Researcher: The target is the beta subunit of a Spirochaetia beta-galactosidase, possibly just one domain of it. The site takes in its N-terminal strand, the helix that follows and neighbouring strands.

Target sequence: MLLDLLDNLEWYRLLHPKMQTVIDILDRSLPYEDAVGQHRVDNLSYQILTYMTDEQGVMQSAAERQLHVMLEGEELFSLQDDGQPLVVARFTVSSFVLVAKGEVYRHQQVLNTSCAVKKVVFRLPESEL

Starting minibinder: RDPYRRPGPLPRGNDALLALVAELILDVGIREPDLSRREIDHAFIFAYRFLDAIKDPATYARIERKIDAFEAEVARR

Structure prediction before any mutation:
């Protein structure tokens, strides 16, 4: 798990061939207008999620590398290791979160007070270049 | 002060993923001989920001050596 400022996303261009496509999609504000559910642009898959945060949140395992971008709201986001939080971050509209394949994370958890969240999750598989 | 160490918020993450991301970018930088001066400077700034966020000493030393290898490659161009 890695959290950084969304303004720094361009520095990650060399990380993945589709990173420029992610940047272009965000610059065009497409995820803000997209319906909840699965989307695909230029062979890049992404999902629009909406939910309310609560005290417990939700545990999930990453089936593949994922890039989370907060569109509305905020949540507590944590990397889990054997039921213990290894890294904890405040995930807001100013940030993105990168999750590696196989990592277990908790999200949808209250940061300050319960709020509606809208976020986009881009799939960035770890295929060889 | 080091010109590649800039003030600002560091990335948050586990050392393994911080190191993996730094290594991927430095390895691409070594393999791409036609990087612009701006791209080279960005790669150094990026790598040092990640180095400053790493807590494990062995991981820190490994990434520092990768930065040194990239610096040596750039100097040969």
């Amino acid at each position: 798990m890695l959290l950084d400022l969304l303004d720094n996303l361009e520095w990650y261009r060399l990380l993945h061939p589709k990173m420029q496509t992610v940047i272009d999609i965000l610059d065009r504000s497409l995820p803000y207008e997209d319906a909840v559910g699965q989307h695909r642009v230029d062979n890049l898959s992404y999902q629009i999620l909406t939910y309310m945060t609560d005290e417990q949140g939700v545990m999930q395992s990453a089936a593949e590398r994922q890039l989370h971008v907060m569109l509305e709201g905020e949540e507590l986001f944590s990397l889990q290791d054997d039921g213990q939080p290894l890294v904890v971050a405040r995930f807001t509209v100013s940030s993105f979160v990168l999750v590696a394949k196989g990592e277990v994370y908790r999200h949808q958890q209250v940061l300050n007070t319960s709020c509606a969240v809208k976020k986009v999750v881009f799939r960035l598989p770890e295929s060889e270049l | 002060r080091d010109p590649y160490r800039r003030p600002g918020p560091l990335p948050r993450g586990n050392d393994a993923l911080l190191a993996l991301v730094a290594e991927l970018i430095l390895d691409v930088g070594i393999r791409e001989p036609d990087l612009s001066r701006r791209e080279i400077d960005h790669a150094f700034i990026f790598a040092y920001r990640f180095l400053d966020a790493i807590k494990d000493p062995a991981t820190y030393a490994r990434i520092e050596r990768k930065i040194d290898a990239f610096e040596a490659e750039v100097a040969r161009r």

Modeller: Every structure and effect here comes from computational prediction, and none is measured. Each mutant is compared with the template, meaning the best design so far.

Researcher: Does the binder substitution G13I improve binding over the starting template?

Modeller: No, predicted binding declines sharply. This loop glycine only grazes the target's M1, L2 and V87, and with isoleucine the binder cannot be placed reliably. The loop probably needs glycine's small size or backbone freedom.

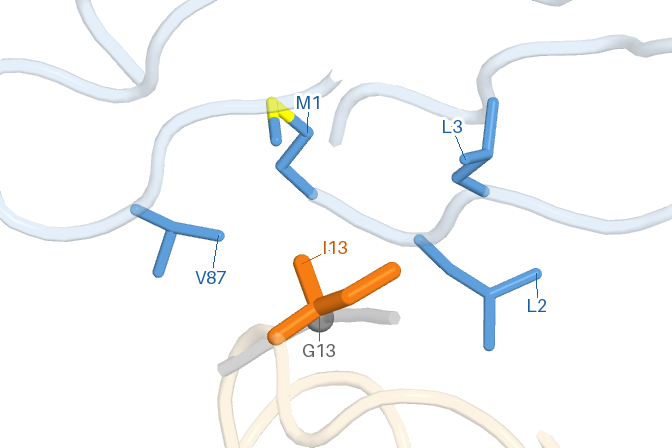
G13I beside target M1, L2, L3 and V87, with the old side chain gray, the new one orange and target residues blue. The close-ups each come from a single predicted structure, whose polar contacts are dashed; the description keeps to bonds found in a majority of the models.

Researcher: Does R49E help or harm binding?

Modeller: It harms predicted binding. R49, in the binder's second helix, forms a salt bridge with target D4, whereas glutamate, negative like D4, finds no lasting partner. Binder R6 takes over the bridge and, along with P7, reaches target N8, apparently without making up the loss.

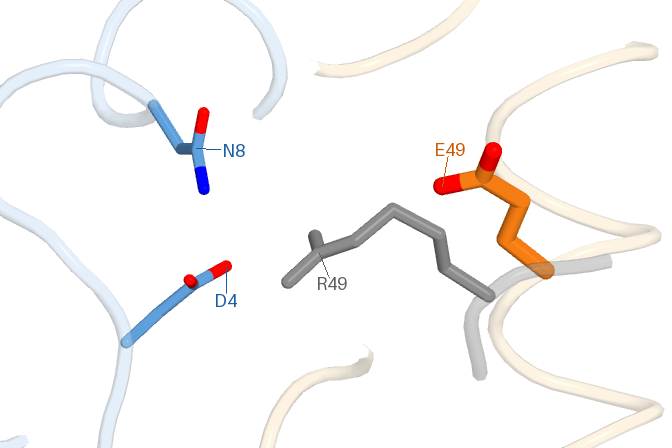
R49E with target D4 and N8.

Researcher: Does G13V+V28W make the binder stickier?

Modeller: No, it is predicted to be far less sticky. In the template, G13 skims the target's N-terminus and V28, in the first helix, rests on target L14. The mutant has no dependable bound arrangement. Losing glycine is the likely problem, given G13I, but tryptophan may contribute.

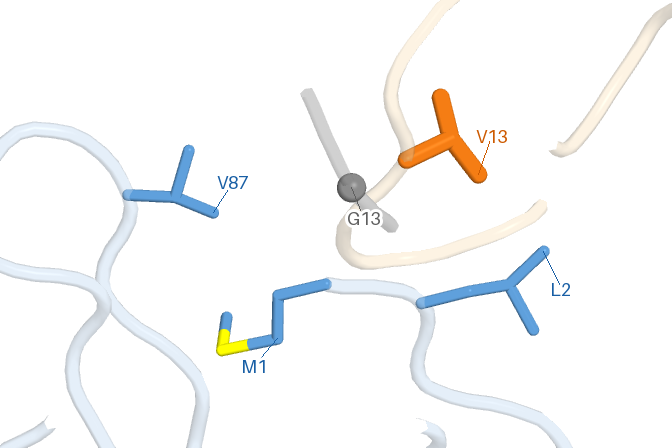
G13V with target M1, L2 and V87.

Researcher: Could L17I cost the binder some grip?

Modeller: No, the modelled grip stays about as before. This first-helix leucine lies against target M1, L2 and L98. Isoleucine, similarly hydrophobic, keeps M1 and L2, suggesting that the L98 contact is dispensable. The template keeps leucine.

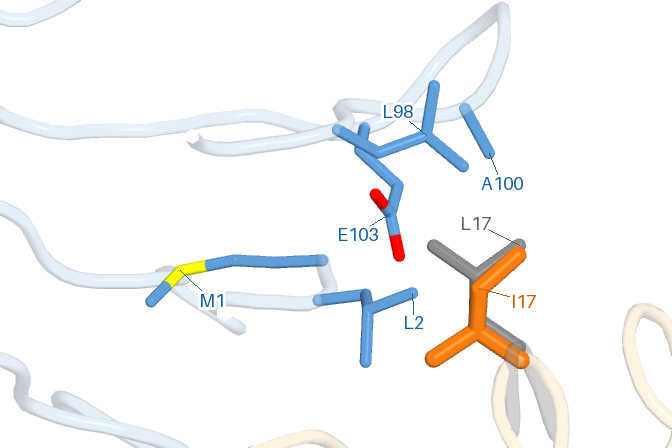
L17I with target M1, L2, L98, A100 and E103.

Researcher: Does F46A impair binding?

Modeller: No, it greatly improves predicted binding and becomes the template. Phenylalanine in the second helix meets target W11 and Y12, while alanine touches only W11. Elsewhere, binder P11 gains contact with target L2, binder H42 hydrogen-bonds to the target's E10 backbone, and binder R49 reaches target N8. The ring may have crowded the target's aromatic pair, keeping the surrounding surfaces from settling together.

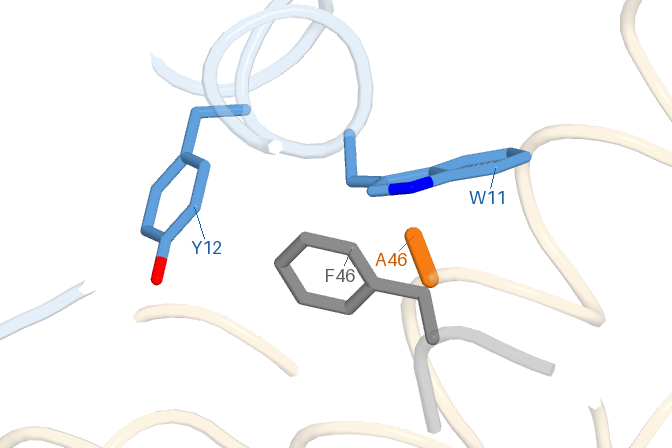
F46A with target W11 and Y12.

Researcher: Is L18V+I45F enhancing, neutral or detrimental for affinity?

Modeller: Detrimental, by prediction, so neither is kept. Binder position 18 still touches target L2 and position 45 still touches target W11, but binder F50 loses target L2. A shorter side chain on one helix and a bulkier one on the other may disturb the fit, though their effects cannot be separated.

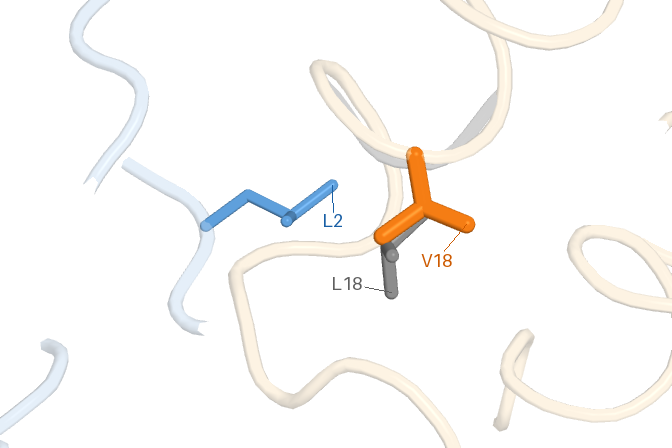
L18V with target L2.

Researcher: Compared with the template, does R12I bind better?

Modeller: Yes, computed binding improves, and R12I joins the template. This loop position keeps its backbone hydrogen bond to target L3, and isoleucine adds packing against that leucine. Its branched, nonpolar side chain plausibly suits pairing with a hydrophobic strand. Binder R6, V21 and I25 also gain target W11, L2 and L15 respectively, while the recently gained contacts of binder H42 and R49 disappear.

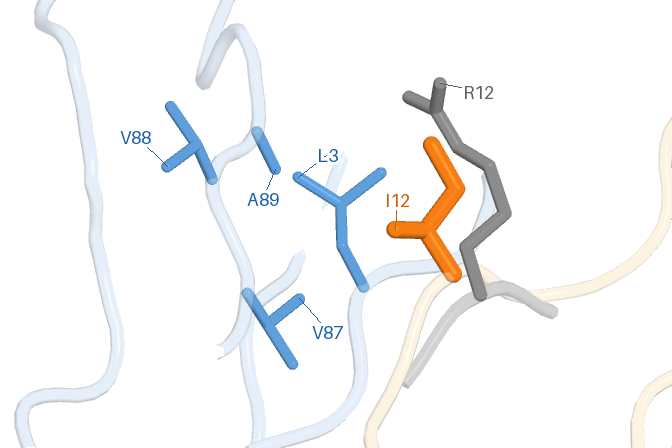
R12I with target L3, V87, V88 and A89.

Researcher: Tell me plainly whether L17S+F50T helps or harms.

Modeller: It helps predicted binding, and both substitutions enter the template. L17 lay against target M1, L2 and A100. Serine still touches M1 and hydrogen-bonds to its backbone and to target E103. In the second helix, F50 covered target L2 and Y12, which threonine only brushes. Binder I25 and A46 now reach target Y12, while binder N14 loses its backbone-to-backbone bond with target M1. New polar bonds, reduced bulk or both could explain the gain.

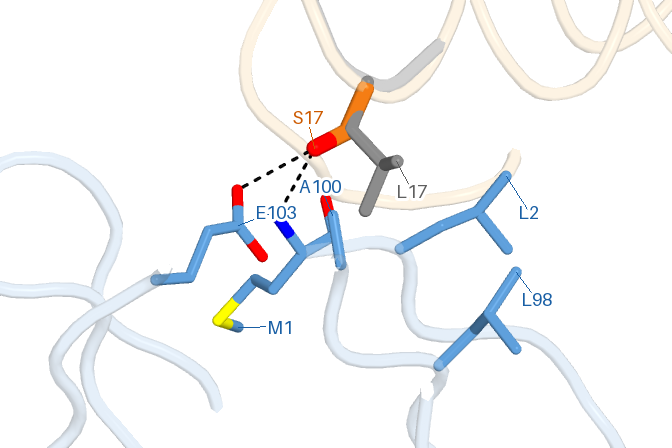
L17S with target M1, L2, L98, A100 and E103.

Researcher: Is the binder stickier with L20A+E39R?

Modeller: No, it is predicted to be about equally sticky, so the template stands. Binder L20 hardly reaches target A100, and alanine makes no consistent contact. Binder E39 only skirts target R13 and L14, and arginine puts a like charge near R13 without evident cost. Both positions seem peripheral.

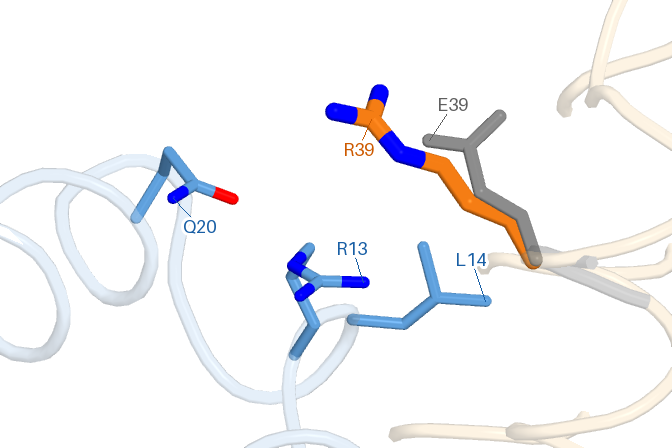
E39R with target R13, L14 and Q20.

Researcher: Could R38E loosen the grip?

Modeller: No, the computed grip is much the same. R38, in the second helix, bridges to target E10 but sits near the positive target R13. Glutamate bridges to R13 instead. Either charge finds a partner, which may explain the even trade, and the template keeps arginine.

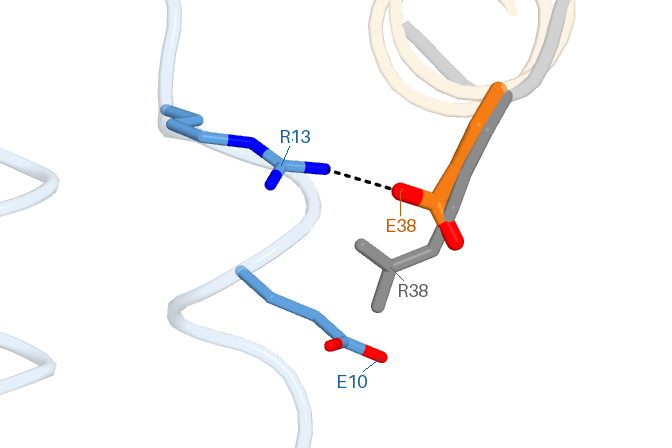
R38E with target E10 and R13.

Researcher: Does N14Q+L35R impair binding?

Modeller: Yes, predicted binding is impaired. Both sit in binder loops. N14 hydrogen-bonds to the target's M1 backbone and touches its L79, while the longer glutamine keeps only L79. Arginine at 35 still meets target L14, but brings charge to a hydrophobic contact. Either could be responsible, despite a new hydrogen bond from binder H42 to target R13.

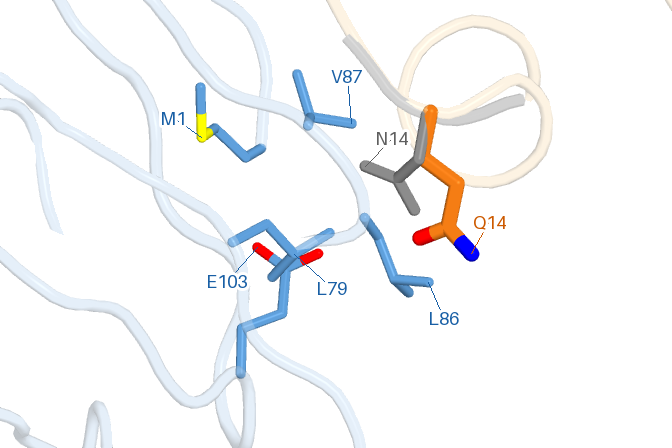
N14Q with target M1, L79, L86, V87 and E103.

Researcher: How would you classify the effect of I12V+V21T on affinity?

Modeller: Neutral in the prediction, and neither is carried forward. Valine at 12 retains the backbone bond to target L3 but loses the packing. At 21, in the first helix, threonine keeps valine's contacts with target L2 and Y12 but drops L15. Both replacements remain beta-branched, which may preserve enough of the shape.

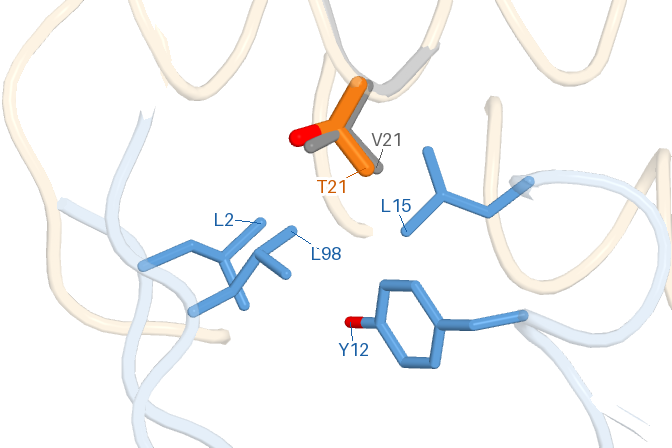
V21T with target L2, Y12, L15 and L98.

Researcher: Does L35Y improve on the template's binding?

Modeller: No, modelled binding declines. Tyrosine leans on target L14 as leucine did, and binder H42 gains a hydrogen bond to target R13, so the contacts do not explain the drop. Together with the mutant containing L35R, it hints that larger, more polar residues fit poorly here.

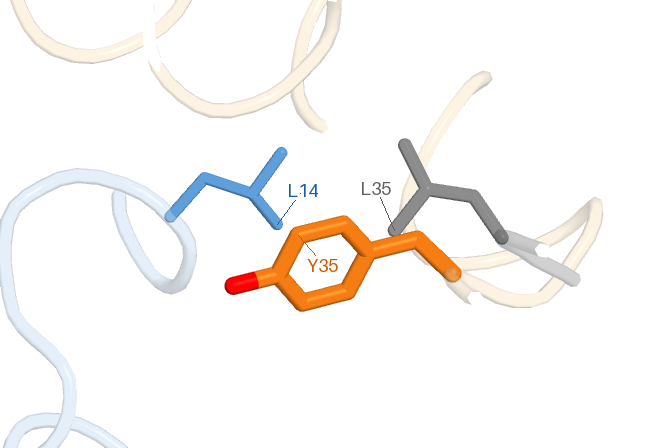
L35Y with target L14.

Researcher: Does I12F help or harm?

Modeller: Neither, really, in predicted binding, so isoleucine stays. The backbone bond to target L3 persists, while the side chain's packing shifts from L3 to target V87 and A89. Binder A46 loses target Y12. Position 12 seems to accept nonpolar residues of several sizes.

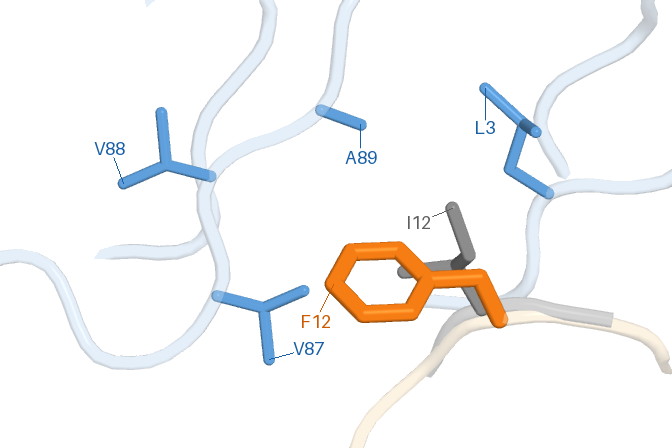
I12F with target L3, V87, V88 and A89.

Researcher: Does H42K make the binder stickier?

Modeller: No, it is expected to be about equally sticky. Histidine in the second helix sits against target E10 and W11. Lysine keeps both and adds a salt bridge to E10, whose benefit may be offset by the cost of drawing charges out of water.

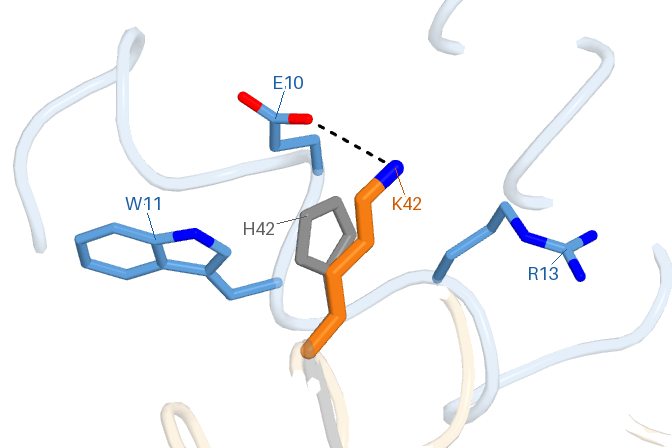
H42K with target E10, W11 and R13.

Researcher: Could H42M cost some grip?

Modeller: No, the predicted grip holds about steady. Methionine contacts target E10 and W11 just as histidine does. With lysine also equivalent, charge seems to matter little here. The template retains histidine.

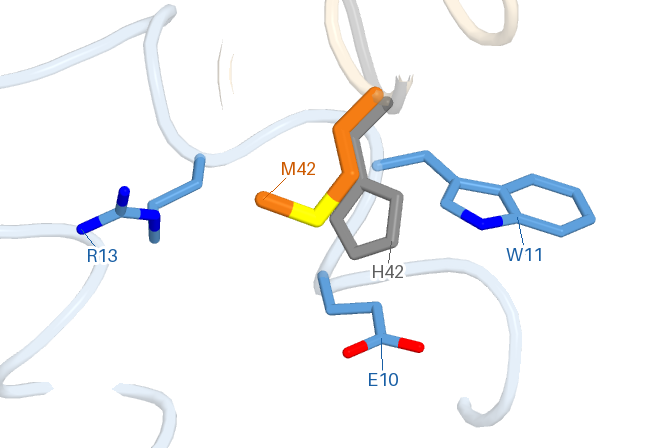
H42M with target E10, W11 and R13.

Researcher: Is binding impaired by N14W+S17I?

Modeller: Yes, predicted binding is severely impaired. In the template, N14 and S17 both hydrogen-bond to the target's M1 backbone, and S17 also bonds to target E103. The mutant yields no trustworthy complex. Bulky hydrophobic residues probably remove those bonds and crowd the target's N-terminus. Isoleucine at 17 was tolerated in an earlier template, which casts suspicion on tryptophan without isolating it.

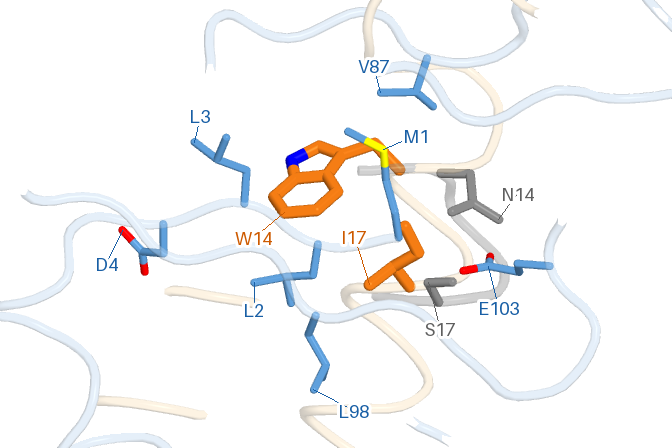
N14W+S17I laid onto the template's pose, with target M1, L2, L3, D4, V87, L98 and E103.

Researcher: Which design ranks best overall?

Modeller: The one carrying R12I+L17S+F46A+F50T. It is predicted to bind far better than the start, with a confidently modelled interface.

Its sequence: RDPYRRPGPLPIGNDASLALVAELILDVGIREPDLSRREIDHAFIAAYRTLDAIKDPATYARIERKIDAFEAEVARR

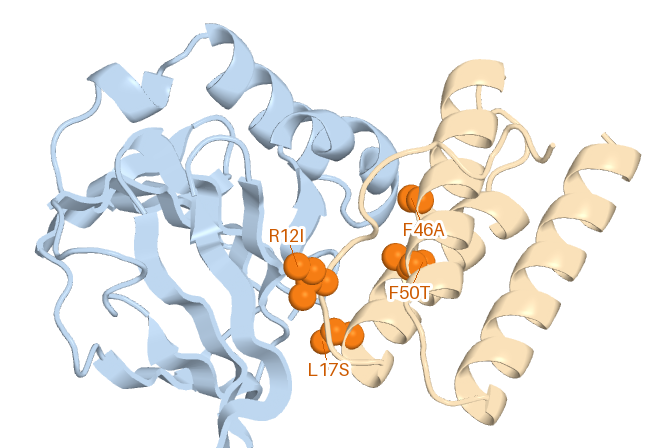
The final complex, with the target pale blue, the binder pale orange and side chains that differ from the start as orange spheres.

Researcher: What does this target want from a binder?

Modeller: Along the target's N-terminal strand, the predictions favor a close-fitting binder loop, with glycine at 13 and a nonpolar residue at 12 whose backbone pairs with target L3. Small polar residues at binder 14 and 17 supply hydrogen bonds around target M1, though serine's benefit appears only together with F50T. Binder R49 provides the positive partner for target D4.

Over the target's L2, Y12, L14 and L15, the favored design uses aliphatic side chains at binder 18, 21, 24, 25, 28 and 35. Facing the target's W11 and Y12, it has isoleucine at 45 and small residues at 46 and 50, with alanine at 46 giving the clearest gain. Binder 20, 38, 39 and 42 appear more forgiving.

The predictions argue against branched residues at binder 13, a negative charge at 49, and aromatic rings at 35 or 46. Less certainly, since the evidence comes from paired substitutions, they also discourage enlarging 14 or 45 and shortening 18.